The target is a rhodanese-like domain-containing protein from Burkholderiales.

Target sequence: MAARSVNRRDLLTLALAGVGVMWFVATNKKPSVHYTVPEVDLASAKALIDAGAKVIDVRTEKQFKARHLPNAALISLEVLRVGIPASLLAAKESRIVVYCGDGTSTGPEATHILVQAGFTNVANMKSGIEGWSSAGLPTVQG

Starting binder sequence: PPSGFEGLSREQLIERFSRYRDDPAERERAMRAMLEVGYVIIREPTPEIIRLMADLYLRAAAAQ

Structure prediction before any mutation:
């Protein structure tokens, strides 16, 4: 994979930083795969978000439109499995909070993908939007 | 040619993307095509990922 730096050198710094990524990609998502990733509890996630952290909803578009955290950007896990939005790579050192439904599956995998791509300040919000909602914190639609 | 992927059907995209692993020139073209629609490919694709690449490309290109 090291050969892709020839043209589009921007791609090299990020796309070819796939140390260990080939095996990860070849296995794809399996029901029994568990990812050990940086995580934050709801209180810490809220504090980070209040301090300006970027919030990424990695669920489906349908789920996002039904409800999501205020100011969250939708970047579904399906998209992240293929590639990373170029606009997100510009922020790979920024604080990023990732969430899914209950925080146990989709969020951890998405966080793992971002960590493997060189994101240095990303964490999965434990309990996801379900925990956020159960704690009485606001959500929006659209 | 910058991409050579415009106007291709889903099946044509899958065929072109399937060359990704074994043909450096096609890999570069595929990466350029995805970047033109806003995405950076960071992993070697499996056959399943190649199909998802085609679907993502079509959706992203249609949105432009």
């Amino acid at each position: 994979m090291a050969a892709r730096s020839v043209n589009r050198r921007d791609l090299l710094t990020l796309a070819l930083a796939g140390v260990g990524v080939m095996w990860f990609v070849a296995t794809n998502k399996k029901p029994s795969v568990h990812y050990t990733v940086p995580e934050v509890d709801l209180a810490s996630a809220k504090a980070l978000i209040d301090a300006g952290a970027k919030v990424i909803d990695v669920r489906t578009e349908k789920q996002f439109k039904a409800r999501h955290l205020p100011n969250a950007a939708l970047i579904s896990l399906e998209v992240l499995r293929v590639g990373i939005p170029a606009s997100l790579l510009a922020a790979k050192e920024s604080r990023i909070v990732v969430y899914c439904g209950d925080g146990t599956s989709t969020g951890p995998e998405a966080t793992h993908i971002l960590v493997q791509a060189g994101f240095t300040n990303v964490a999965n919000m434990k309990s996801g939007i379900e925990g956020w909602s159960s704690a009485g914190l606001p959500t929006v639609q659209g | 040619p910058p991409s050579g992927f415009e106007g291709l059907s889903r099946e044509q995209l899958i065929e072109r993307f399937s060359r990704y692993r074994d043909d450096p020139a096609e890999r570069e073209r595929a990466m350029r095509a995805m970047l033109e629609v806003g995405y950076v490919i960071i992993r070697e694709p499996t056959p399943e990922i190649i199909r998802l690449m085609a679907d993502l490309y079509l959706r992203a290109a249609a949105a432009q």

All structures and binding effects here are computed predictions, untested by experiment.

## Design 1

Binder Leu52 and Leu56, in helix 3, lie against target Val82, and Leu56 also meets target Val79. Glu28, in helix 2, has no steady contact. What is the likely effect of Glu28Arg, Leu52Gln and Leu56Tyr?

Result: Likely a loss in binding, so the starting binder remains the parent. No reliable pose emerges. Polar or bulky replacements may suit the valines poorly, though no single mutation can be blamed.

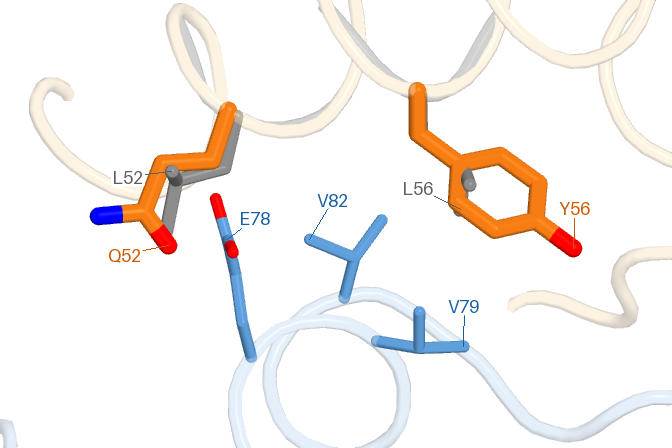
Leu56Tyr and Leu52Gln overlaid near target Glu78, Val79 and Val82, with old side chains gray, new ones orange and target residues blue. In every panel, a dashed line is a polar contact in that particular model; the text counts only contacts that most of the models share.

## Design 2

Binder Ile41, in the strand, rests on target Val82, while loop residues Glu44 and Pro45 have no lasting contact. How is a design with Ile41Phe, Glu44Tyr and Pro45Leu predicted to fare?

Result: Far worse than the parent, which stays. The model finds no convincing placement. The ring may crowd the strand, or the loop may need proline's rigidity.

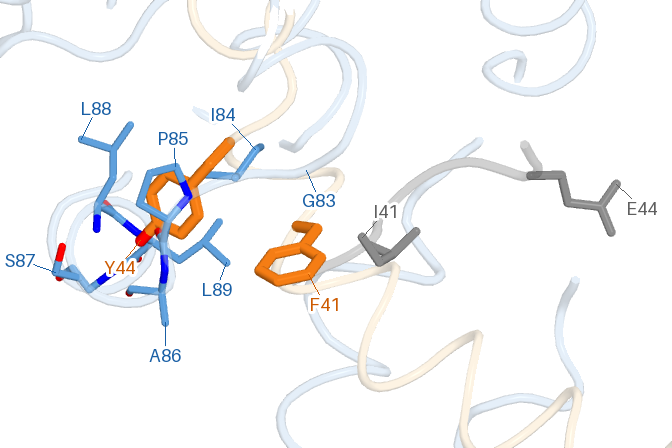
Ile41Phe and Glu44Tyr overlaid near target Gly83 through Ala90.

## Design 3

Binder Tyr39, in the strand, packs against target Val79 and Pro85. Should Tyr39Trp enhance affinity, reduce it or be neutral?

Result: About neutral in the prediction, and it is not kept. The larger ring also reaches target Gly83 and Ile84, but the pose shifts and binder Leu56 leaves target Val82. Gain and loss may cancel.

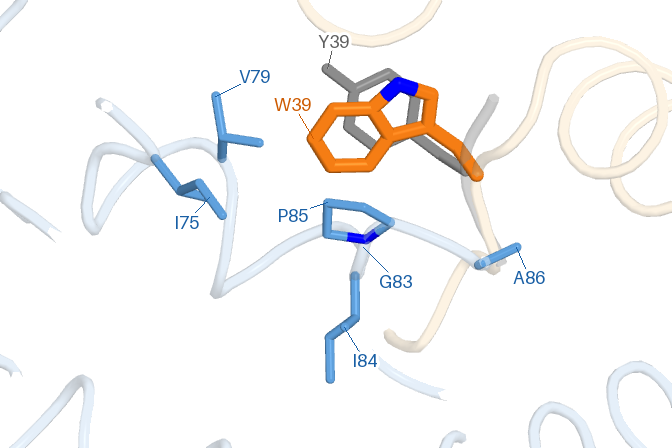
Tyr39Trp with target Ile75, Val79 and Gly83 through Ala86.

## Design 4

In helix 3, binder Leu52 covers target Val82 and Arg59 grazes target Val79. Arg27, in helix 2, has no steady partner. What do Arg27Val, Leu52Thr and Arg59Lys do to modeled binding?

Result: They impair it greatly and are dropped. The pose is uncertain. Short, polar threonine may cover the valine poorly, but its effect is not isolated.

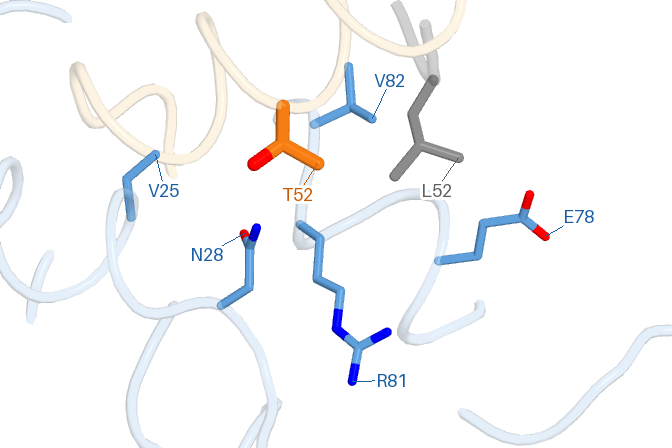
Leu52Thr overlaid near target Glu78, Arg81 and Val82.

## Design 5

Binder Ile49, in helix 3, only brushes target Arg81 and Val82. Is predicted binding weaker or stronger with Ile49Gln?

Result: Stronger, and this becomes the parent. Gln49 settles against target Val82. In the shifted pose, binder Arg59 forms a salt bridge with target Glu61, while binder Leu52 and Leu56 come off target Val82. A polar tip may suit the neighborhood of the target's charged Arg81.

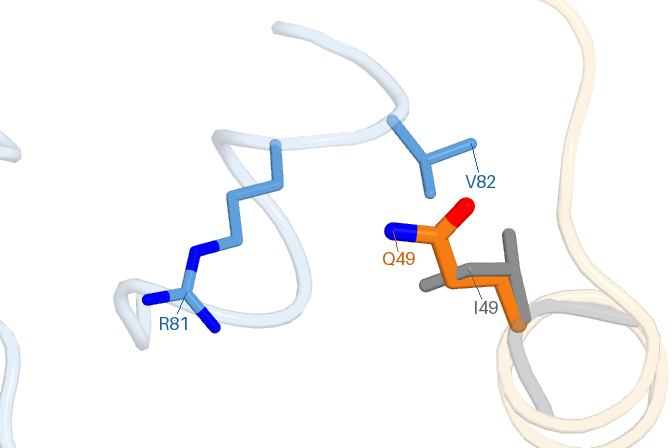
Ile49Gln beside target Arg81 and Val82.

## Design 6

Binder Leu52 now leans on target Glu78. Following Leu52Met, how is binding expected to compare with the parent's?

Result: It is predicted to be better, and Met52 is carried forward. Methionine keeps target Glu78 and adds Val82, probably because its longer, flexible chain can span them.

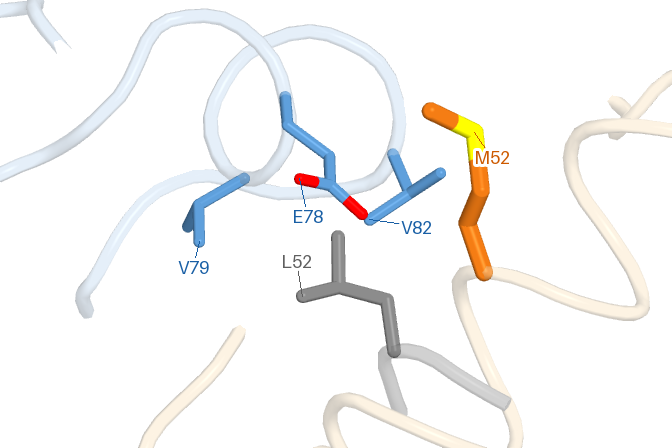
Leu52Met with target Glu78, Val79 and Val82.

## Design 7

Binder Gly38, just before the strand, and Val40, within it, form backbone hydrogen bonds with target Ala86 and Ile84, respectively. Val40 also contacts target Ala86 and Leu89, and Tyr39 contacts target Val79 and Pro85. What is the likely effect of Gly38Asn, Tyr39Gln and Val40Ala?

Result: Likely a large loss in binding, so the parent stands. No dependable pose is found. Together, the mutations remove nonpolar surface and may strain the paired backbone.

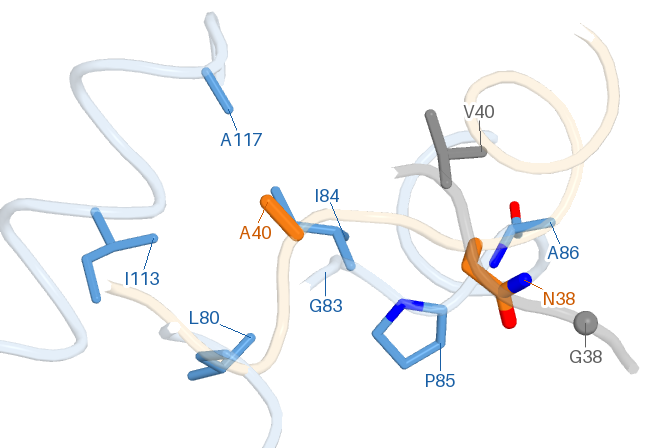
Val40Ala and Gly38Asn overlaid near target Ile84, Pro85 and Ala86.

## Design 8

Binder Tyr39 and Val40 hold those same contacts, and Gln49 sits on target Val82. How should a design with Tyr39Phe, Val40Met and Gln49Arg fare?

Result: Far worse in the model, and it is set aside. Phe39 preserves the ring's contacts and binder Leu56 regains target Val82. However, Met40 loses target Ala86, and Arg49 brings positive charge close to target Arg81. Repulsion and poorer packing could both contribute.

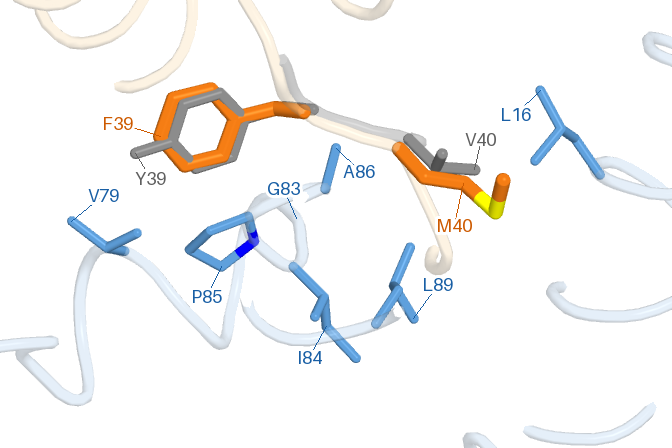
Tyr39Phe and Val40Met near target Val79, Pro85, Ala86 and Leu89.

## Design 9

Binder Tyr39 still rests on target Val79 and Pro85, now in a parent carrying Gln49 and Met52. Would you expect Tyr39Trp to be affinity-enhancing, affinity-reducing or neutral here?

Result: Strongly affinity-reducing in the prediction, so Tyr39 stays. There is no trustworthy pose to explain why. The same mutation was neutral earlier, which suggests that its effect depends on the rest of the binder.

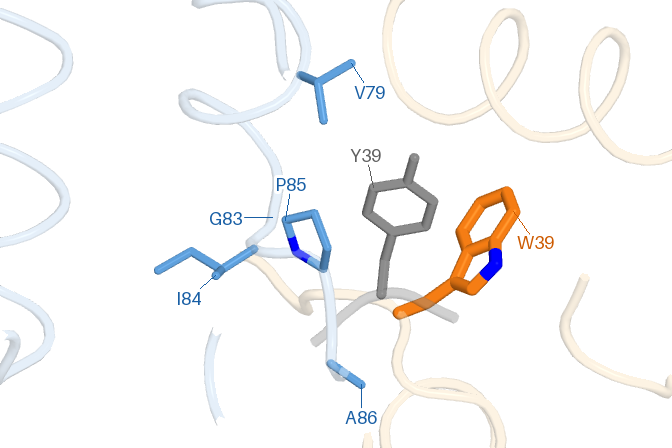
Tyr39Trp overlaid near target Val79 and Gly83 through Ala86.

## Design 10

Binder Leu56, in helix 3, touches target Val79. What does Leu56Ile do to predicted binding?

Result: It impairs it severely, and leucine is retained. Isoleucine still touches target Val79, so the contacts do not explain the drop. Branching next to the backbone may suit the helix less well.

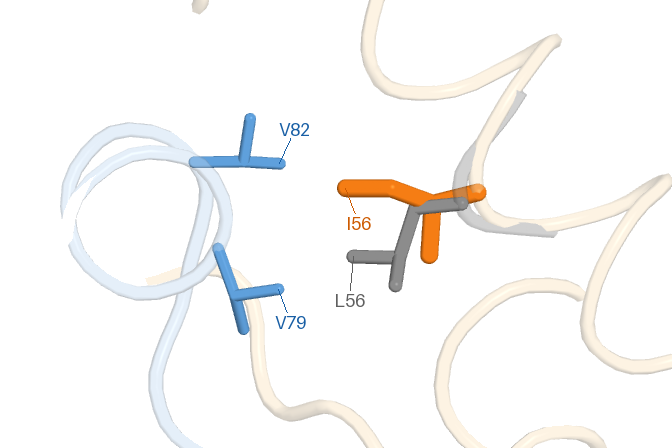
Leu56Ile beside target Val79 and Val82.

## Design 11

Binder Ile41, in the strand, now just skims target Val82 and Gly83. Is modeled binding weaker or stronger with Ile41Val?

Result: Stronger, giving a new parent. Val41 only grazes target Val82, so no added contact accounts for the gain. Valine favors strands, and its smaller size may ease the fit.

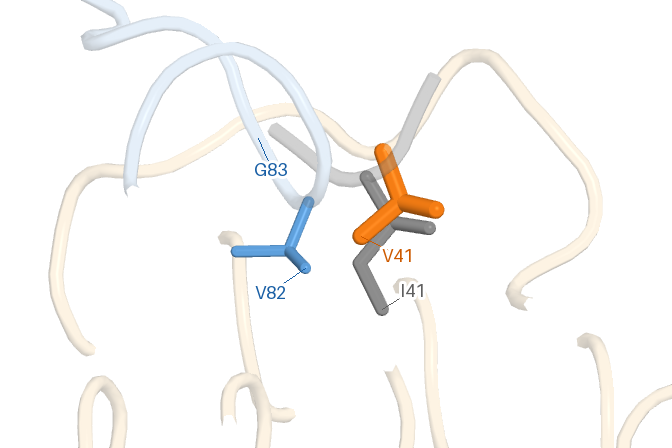
Ile41Val near target Val82 and Gly83.

## Design 12

Binder Leu35, in helix 2, brushes target Ala86. Tyr39 lies on target Val79 and Pro85, and Gln49 on target Val82. After Leu35Met, Tyr39Phe and Gln49Met, how should binding compare with the parent's?

Result: It is predicted to be much worse, and none is kept. The model cannot place the binder reliably. Losing polar groups at 39 and 49 may matter, but the causes cannot be separated.

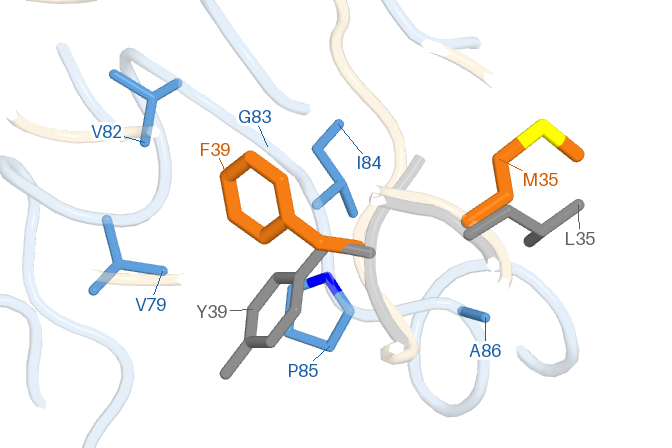
Tyr39Phe and Leu35Met overlaid near target Val79, Pro85 and Ala86.

## Design 13

Binder Arg51, in helix 3, makes no lasting contact with the target. What is the likely effect of Arg51Glu?

Result: Likely a large loss in binding, so Arg51 stays. Glu51 also lacks a target partner, yet the pose moves. Direct contacts offer no explanation, though reversing the charge might disturb the binder itself.

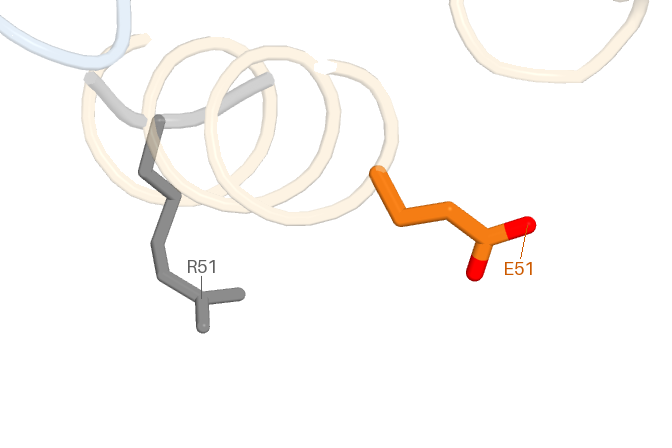
Arg51Glu, with no target residue near enough to draw.

## Design 14

Binder Ile14, in helix 1, has no steady target contact. Tyr39 meets target Val79 and Pro85, and Gln49 meets target Val82. How is a design with Ile14Val, Tyr39Trp and Gln49Glu predicted to fare?

Result: Better, and all three pass into the new parent. Trp39 spreads across target Ile75, Val79, Gly83, Ile84 and Pro85. Glu49 stays on target Val82, and Val14 still has no partner. As the pose shifts, binder Ile42 gains packing on target Arg81 and Val82, plus a backbone hydrogen bond to the latter.

The broader packing may help, as may negative charge near target Arg81, although no salt bridge to it appears. Since Tyr39Trp never helped alone, the credit belongs to the combination.

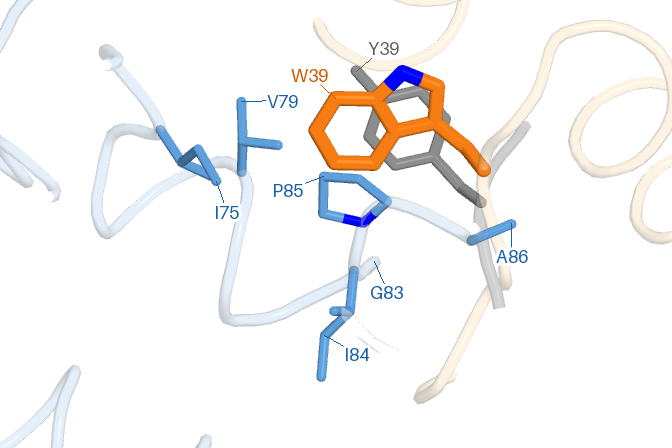
Tyr39Trp with target Ile75, Val79 and Gly83 through Ala86.

## Design 15

Binder Arg43, in the loop after the strand, lies along target Arg81 and hydrogen-bonds to its backbone. It also shares a backbone hydrogen bond with target Val82. Should Arg43Gly enhance affinity, reduce it or be neutral?

Result: It reduces predicted affinity and is discarded. Gly43 holds no steady contact. Removing the side chain eliminates its packing, and glycine's flexibility probably loosens the backbone bond too.

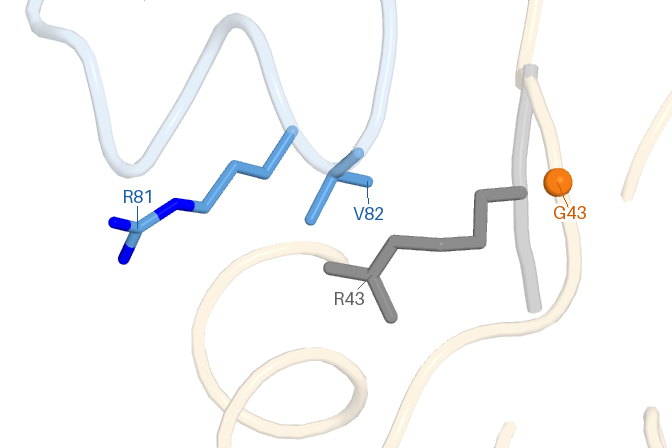
Arg43Gly beside target Arg81 and Val82.

## Design 16

Binder Pro45, in the same loop, lightly touches target Val82. What does Pro45Ser do to computed binding?

Result: It impairs it greatly, so proline remains. No well-defined pose emerges. With so little direct contact, proline's likely role is to hold the loop in shape.

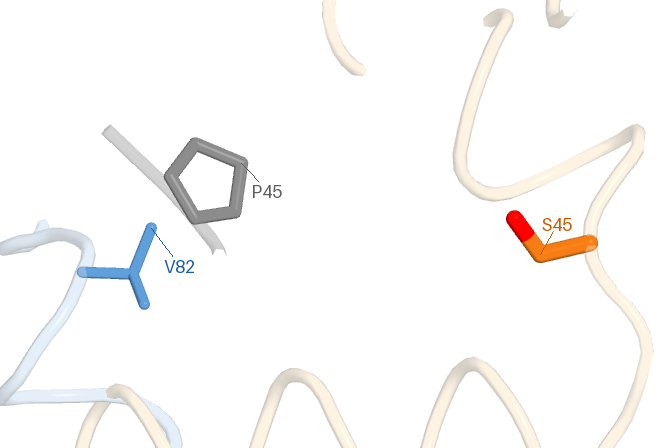
Pro45Ser overlaid near target Val82.

## Design 17

Binder Glu49 rests against target Val82. Is predicted binding weaker or stronger with Glu49Leu?

Result: Much weaker, and Glu49 is kept. Leucine contacts both target Arg81 and Val82, but the pose shifts. Binder Ile42 loses its packing on those residues, and binder Arg43 loses its hydrogen bond to the target's Arg81 backbone. The local gain seems to come at the loop's expense.

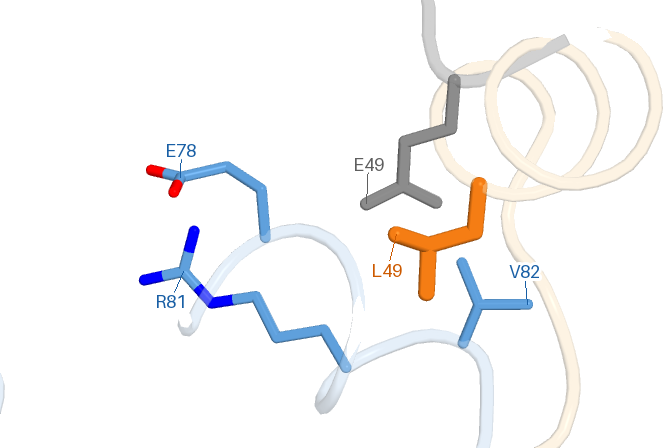
Glu49Leu near target Glu78, Arg81 and Val82.

## Design 18

Binder Val40 pairs its backbone with target Ile84 and nestles against target Ala86 and Leu89. Following Val40Ala, how should binding compare with the parent's?

Result: It is predicted to be far worse, leaving the parent unchanged. The backbone hydrogen bond survives, but the packing disappears. Alanine is probably too short to fill this nonpolar patch.

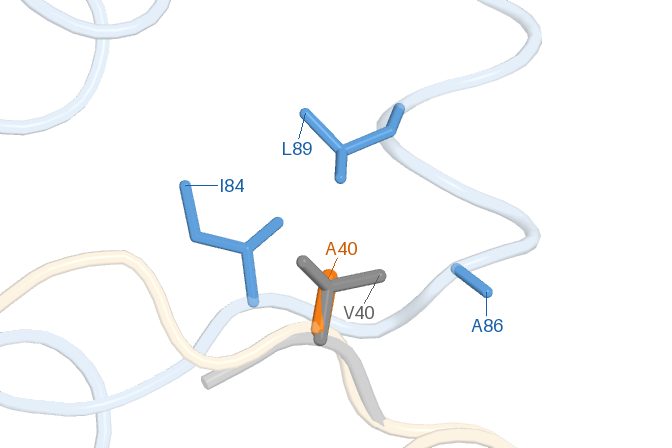
Val40Ala with target Ile84, Ala86 and Leu89.

## What the predictions favor

Design 14 is the best overall, with a confidently modeled interface and far better predicted binding than the starting binder. It differs from the start by Ile14Val, Tyr39Trp, Ile41Val, Ile49Glu and Leu52Met.

Final binder sequence: PPSGFEGLSREQLVERFSRYRDDPAERERAMRAMLEVGWVVIREPTPEEIRMMADLYLRAAAAQ

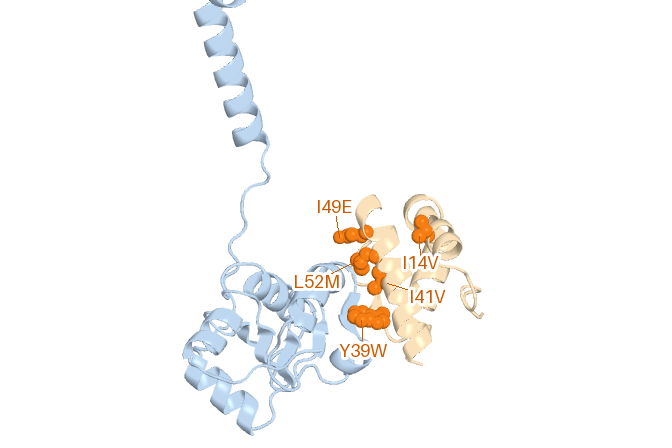
The final complex, with the target pale blue, the binder pale orange and the changed side chains as orange spheres.

The predictions favor a binder whose strand and flanking loops pair with the target's backbone: Gly38 with target Ala86, Val40 with target Ile84, and Ile42 and Arg43 with target Val82. On the binder, position 39 suits an aromatic ring over target Val79 and Pro85, with tryptophan favored only alongside other mutations. Valine suits 40, covering target Ala86 and Leu89, and beats isoleucine at 41. The loop does best with Arg43 against target Arg81 and a rigid Pro45.

Binder helix 3 supplies nonpolar side chains for the target's valines: Met52 on both, Met53 on Val82 and Leu56 on Val79. Binder position 49 favors glutamine or, in the best combination, glutamate, while binder Arg59 pairs with target Glu61.

The predictions argue against trimming binder Val40 or Arg43, replacing Pro45, putting isoleucine at 56 or reversing the charge at 51. At 49, they disfavor nonpolar side chains and, less certainly, a positive charge beside the target's Arg81.